Scientist: The target is a MarR family DNA-binding transcriptional regulator from Micrococcaceae: MSEPMDHTADTPDAAEQDHLLTYWLRLVDGLITTQIGESLEEHGLTRTQWMLMNALTQRPHTMAELHRAAPPAAAAEAHDPDGPQTVEEHLEELVESGWLVYEGELYTLTSTGRASGERVAEVVKELRAQVSAGLDEGEFEAVVTALQKMARNLGWSEKSTG

The starting design is a 65-residue minibinder: SEEELEEAKRFLIEFGYLEGSEILEKIASFIYKNRGFFSHLKKQKNLSDEKLYQYAQYYYWFFAA

How does it sit?

Colleague: Every structure and binding effect here is computed, not measured. The binder's third helix dominates: Phe62 nestles among target Ile36, Leu40, Arg47, Trp50 and Met51, Trp61 covers target Met51 and Asn54, and Gln54 and Tyr55 meet target Pro72. Its C-terminal backbone hydrogen-bonds to target Arg128.

Scientist: In that helix, Glu50 grazes target Arg68. Would the mutation E50D leave binding unaffected?

Colleague: Essentially yes, in the prediction. Asp50 forms a salt bridge with Arg68, perhaps too exposed to add much. The starting design remains the incumbent.

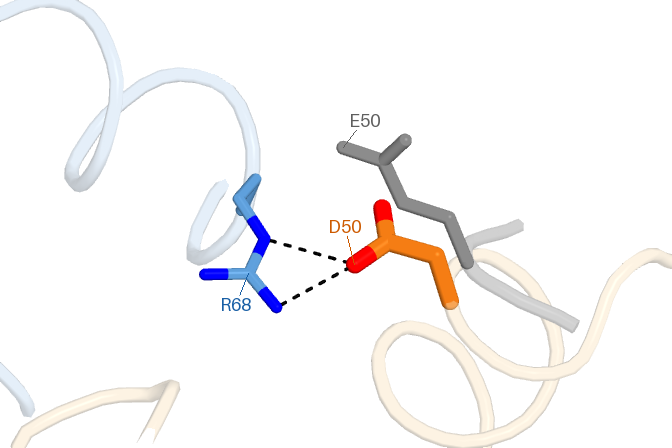
E50D beside target Arg68, with the old side chain gray, the new orange and the target blue. Only one of the repeated predictions is pictured each time, with dashes for its possible hydrogen bonds; only those that persist from model to model count as bonds in the text.

Scientist: Phe63's backbone hydrogen-bonds to target Arg128. Any benefit from F63V?

Colleague: None; it's a predicted liability, with no reliable pose. Valine's poor fit to helices may contribute.

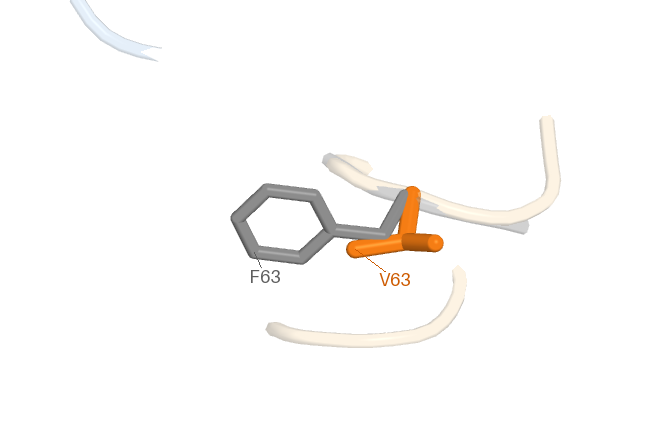
F63V laid onto the incumbent's pose, with no target residue close enough to draw.

Scientist: Can E50Y with F63L, changing those same neighbours of target Arg68 and Arg128, out-bind the incumbent?

Colleague: No, it's predicted to fall short. Its placement is uncertain, and neither mutation can be blamed alone.

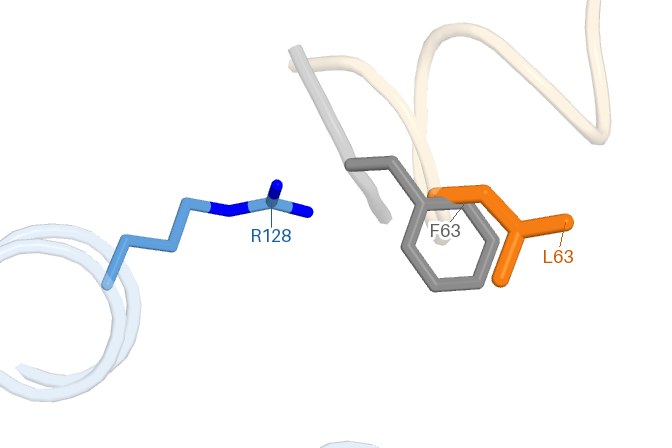
F63L beside target Arg128.

Scientist: Binder Gln54 hydrogen-bonds to target Arg68's backbone and rests on Pro72. What does Q54R do?

Colleague: Predicted binding weakens, and no dependable pose emerges. A longer, positive side chain may sit badly near Arg68.

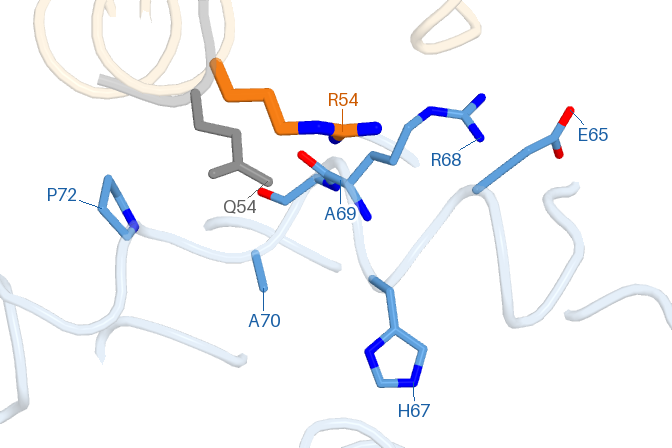
Q54R overlaid on the incumbent's pose, near target His67, Arg68 and Pro72.

Scientist: Binder Ala64 just reaches target Arg128. Is binding indifferent to A64L?

Colleague: Essentially yes, as modelled, so the incumbent stays. Leu64 lies against target Arg128 and Val131, and binder Gln54 and Tyr58 gain contacts, but extra contact evidently needn't help.

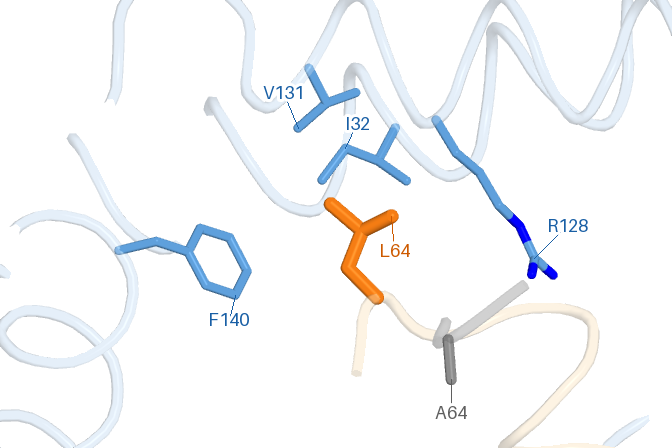
A64L near target Arg128 and Val131, with the old binder laid onto the new pose.

Scientist: Back at Phe63, by target Arg128, does F63H help?

Colleague: No, it hurts predicted binding and leaves the pose unresolved. Histidine, like valine and leucine, is smaller than phenylalanine, so bulk may matter.

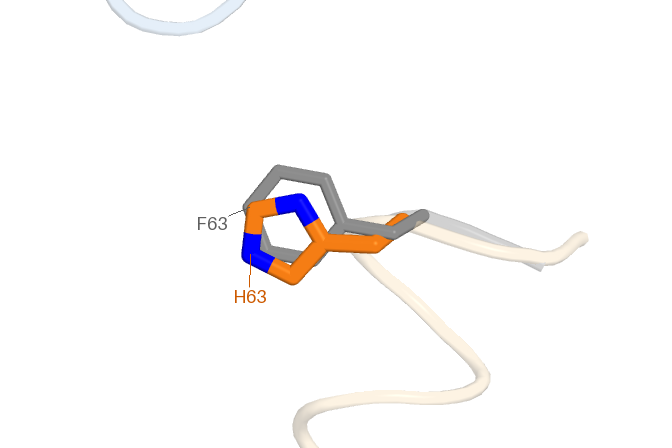
F63H on the incumbent's pose, with no target residue within drawing range.

Scientist: Second-helix Lys43 brushes target Ser160, while third-helix Tyr53 has no lasting contact. Can K43N with Y53L beat the incumbent?

Colleague: It's predicted to, and both carry forward. Asn43 holds no steady contact and Leu53 grazes target Arg68. Binder Ile23 now meets target Gln58, and Gln54's hydrogen bond moves to target His67's backbone. The pair may help by reseating the binder.

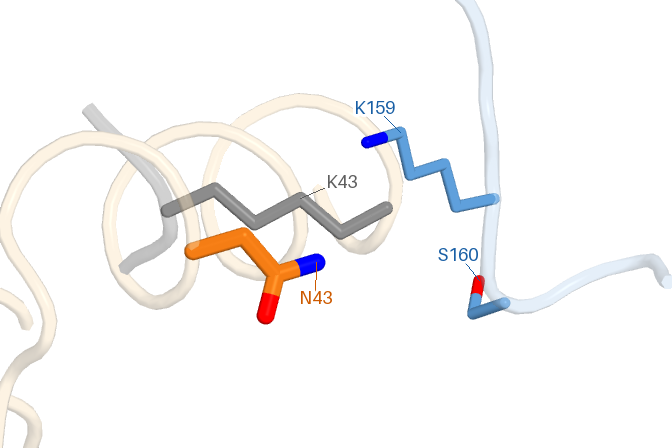
K43N near target Lys159 and Ser160.

Scientist: First-helix Glu4 has no steady target partner, whereas Phe62 occupies the patch around target Ile36 and Trp50. What follows from E4S with F62V?

Colleague: Much weaker predicted binding, without a trustworthy pose. Lost hydrophobic bulk at 62 is the likelier cause, though it isn't isolated.

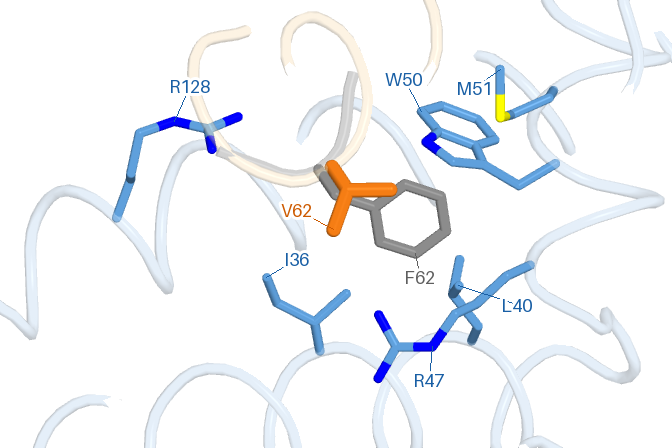
F62V among target Ile36, Leu40, Arg47, Trp50 and Met51.

Scientist: Binder Asn43 lacks a stable contact, Glu50 now leans on target Arg68, and terminal Ala65 skims target Arg128. Would N43E, E50W and A65K leave binding unchanged?

Colleague: No, computed binding drops sharply, and placement is unclear. Tryptophan might crowd Arg68, or lysine repel Arg128.

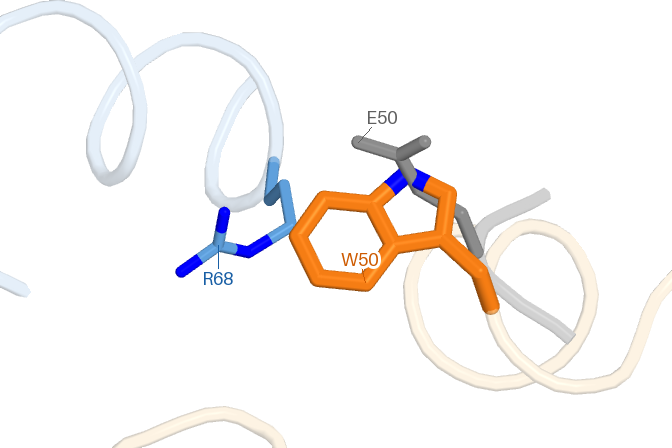
E50W overlaid on the incumbent's pose beside target Arg68.

Scientist: In the second helix, Ile23 rests on target Gln58, while Phe37 and Ser39 graze target Trp156 and Ser160. Any gain from I23R, F37E and S39D?

Colleague: None; they're a heavy predicted liability, with no settled pose. Charging two hydrophobic positions could disturb the interface or the binder's fold.

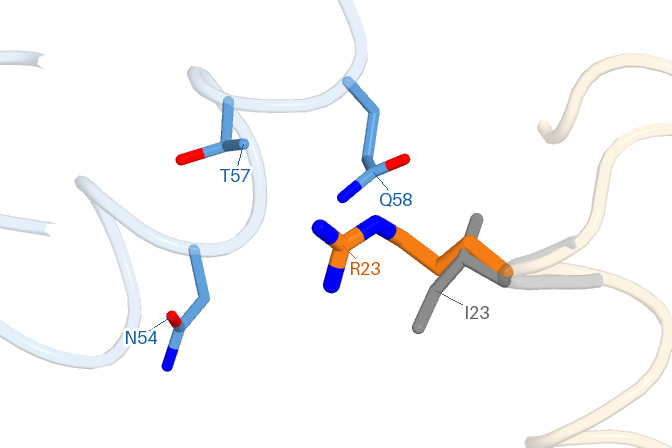
I23R on the incumbent's pose, near target Asn54, Thr57 and Gln58.

Scientist: Phe63 now lightly touches target Thr33 and Arg128. Can F63W out-bind the incumbent?

Colleague: Yes, by prediction, and it takes over. Trp63 presses against target Ile32 and Arg128, and binder Tyr58 adds target Met51. The larger ring plausibly covers surface the smaller residues cannot.

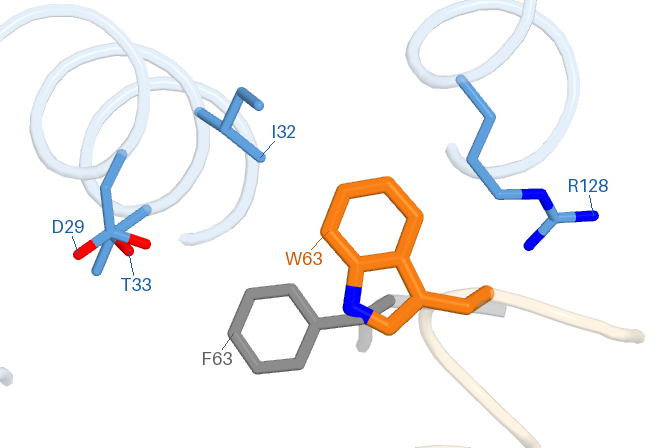
F63W among target Asp29, Ile32, Thr33 and Arg128.

Scientist: Third-helix Tyr58 hydrogen-bonds to target Arg47 and contacts Met51, Pro71, Pro72 and Ala75. Binder Phe62 meets target Ile36, Arg47 and Arg128, and Glu50 target Arg68. What comes of E50G, Y58S and F62Y?

Colleague: Modelled binding becomes far weaker, with no convincing pose. Losing Tyr58's ring could explain it, as could a helix-loosening glycine or a buried hydroxyl at 62.

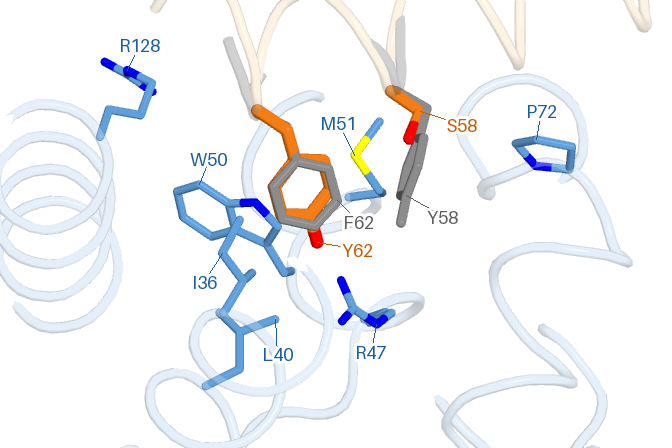
F62Y and Y58S on the incumbent's pose, near target Ile36, Arg47, Met51 and Pro72.

Scientist: Trp61 covers target Met51 and Asn54, its backbone bonding to Arg128, and Glu50 still meets target Arg68. Is E50M with W61Q neutral?

Colleague: No, predicted binding falls steeply. Without a reliable pose, contacts can't say which mutation is responsible.

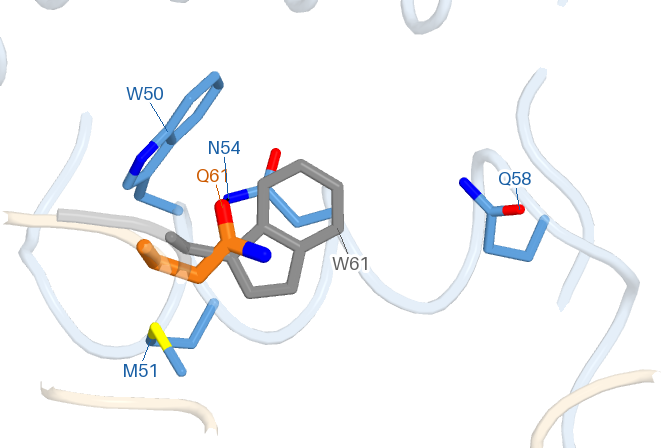
W61Q near target Trp50, Met51 and Asn54.

Scientist: Any benefit from W61Q alongside F37M and F62I, where Phe37 skims target Trp156 and Phe62 lies on target Ile36 and Arg47?

Colleague: Yes, a predicted benefit, and all three are kept. Gln61 sits against target Trp50, Met51 and Asn54, hydrogen-bonding to Asn54. Ile62 contacts target Ile36 and Trp50, Met37 still only skims Trp156, and binder Gln54 and Tyr58 gain packing. Glutamine's value seems to depend on its companions; perhaps isoleucine lets the helix settle closer.

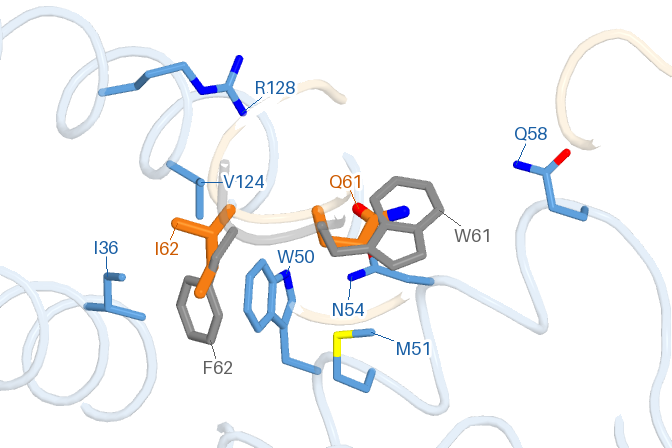
W61Q and F62I among target Ile36, Trp50, Met51, Asn54 and Arg128.

Scientist: Binder Ser39 now hydrogen-bonds to target Glu158's backbone. Can S39I overtake the incumbent?

Colleague: No, it's expected to fall far short, and its pose is uncertain. Isoleucine lacks the bonding hydroxyl and may be too bulky there.

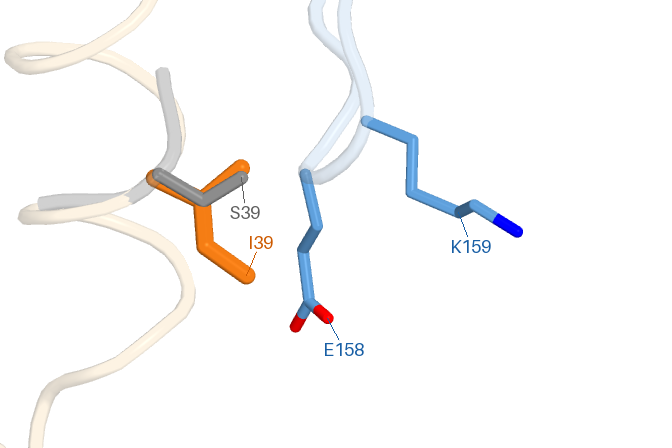
S39I on the incumbent's pose beside target Glu158 and Lys159.

Scientist: Third-helix Lys51 makes no persistent target contact. What consequence does K51E have?

Colleague: Predicted binding strengthens, giving a new incumbent. Contacts don't explain it: Glu51 has no steady partner either, and binder Gln61 loses its backbone bond to target Arg128. Negative charge might suit this arginine-rich site from a distance.

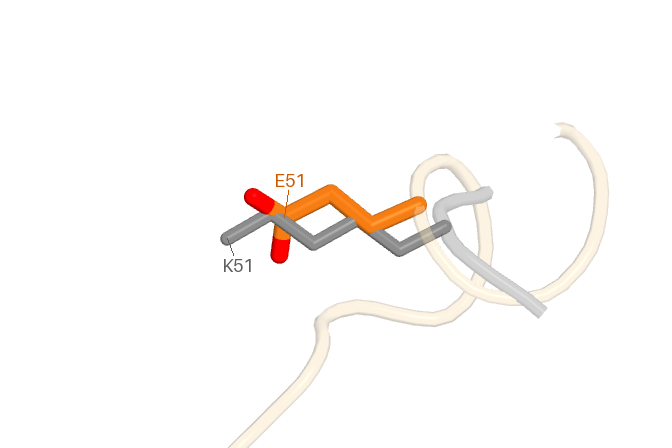
K51E, with no target residue near enough to show.

Scientist: Leu53 grazes target Arg68, and Gln61 hydrogen-bonds to target Asn54. Would L53Q with Q61N leave binding as it is?

Colleague: No, computed binding drops greatly. Gln53 bonds to Arg68's backbone while binder Gln57 loses that bond. Asn61 keeps its packing but not the Asn54 bond, possibly being too short.

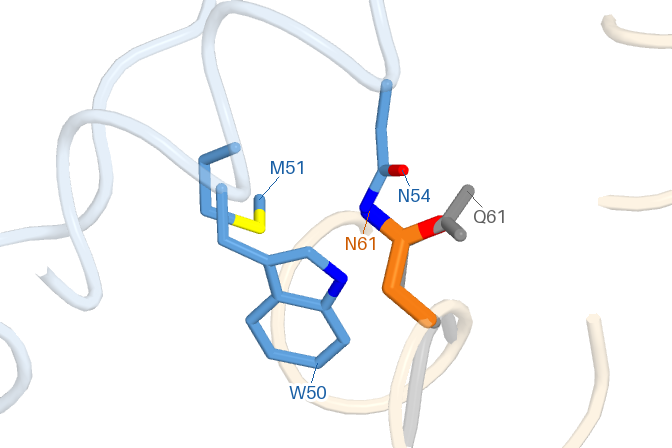
Q61N against target Trp50, Met51 and Asn54.

Scientist: Ser39 now just brushes target Thr161, and Gln61 retains its bond to target Asn54. Any advantage in S39E with Q61L?

Colleague: None; predicted binding is weaker. Glu39 skims target Lys159 and Ser160, and binder Tyr58 loses target Pro71. Leu61 packs like glutamine but cannot make its hydrogen bond, again suggesting that bond matters, though S39E may contribute.

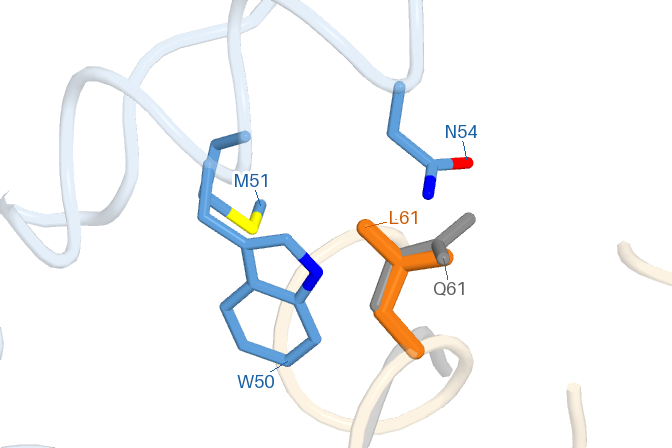
Q61L against target Trp50, Met51 and Asn54.

Scientist: Which design is best overall?

Colleague: The one carrying F37M, K43N, K51E, Y53L, W61Q, F62I and F63W, confidently modelled and predicted to bind far better than the start: SEEELEEAKRFLIEFGYLEGSEILEKIASFIYKNRGMFSHLKNQKNLSDEELLQYAQYYYQIWAA

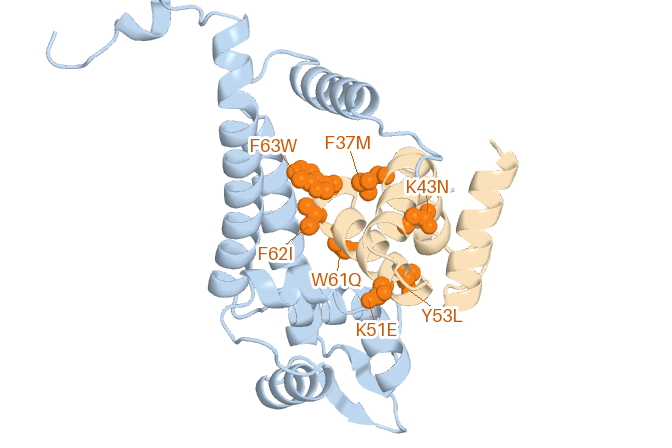
The final complex, target pale blue and binder pale orange, with changed side chains as orange spheres.

Scientist: What does this target want from a binder?

Colleague: The predictions favor a third helix combining hydrophobic packing with well-placed hydrogen bonds. That means a large aromatic at 63 against target Ile32 and Arg128, and tyrosine at 58 spanning target Arg47, Met51 and Pro72. Isoleucine at 62, on target Ile36 and Trp50, goes with glutamine at 61 reaching target Asn54. Glutamines at 54 and 57 hold the target backbone at His67 and Arg68, while binder Phe15, Gly16, Ile23 and His40 add support. Glutamate is favored over lysine at 51.

They disfavor smaller residues at 63, arginine at 54 and isoleucine at 39. Less certainly, since these come with other mutations, they argue against serine at 58, asparagine or leucine at 61, valine or tyrosine at 62, and charges at 23 and 37.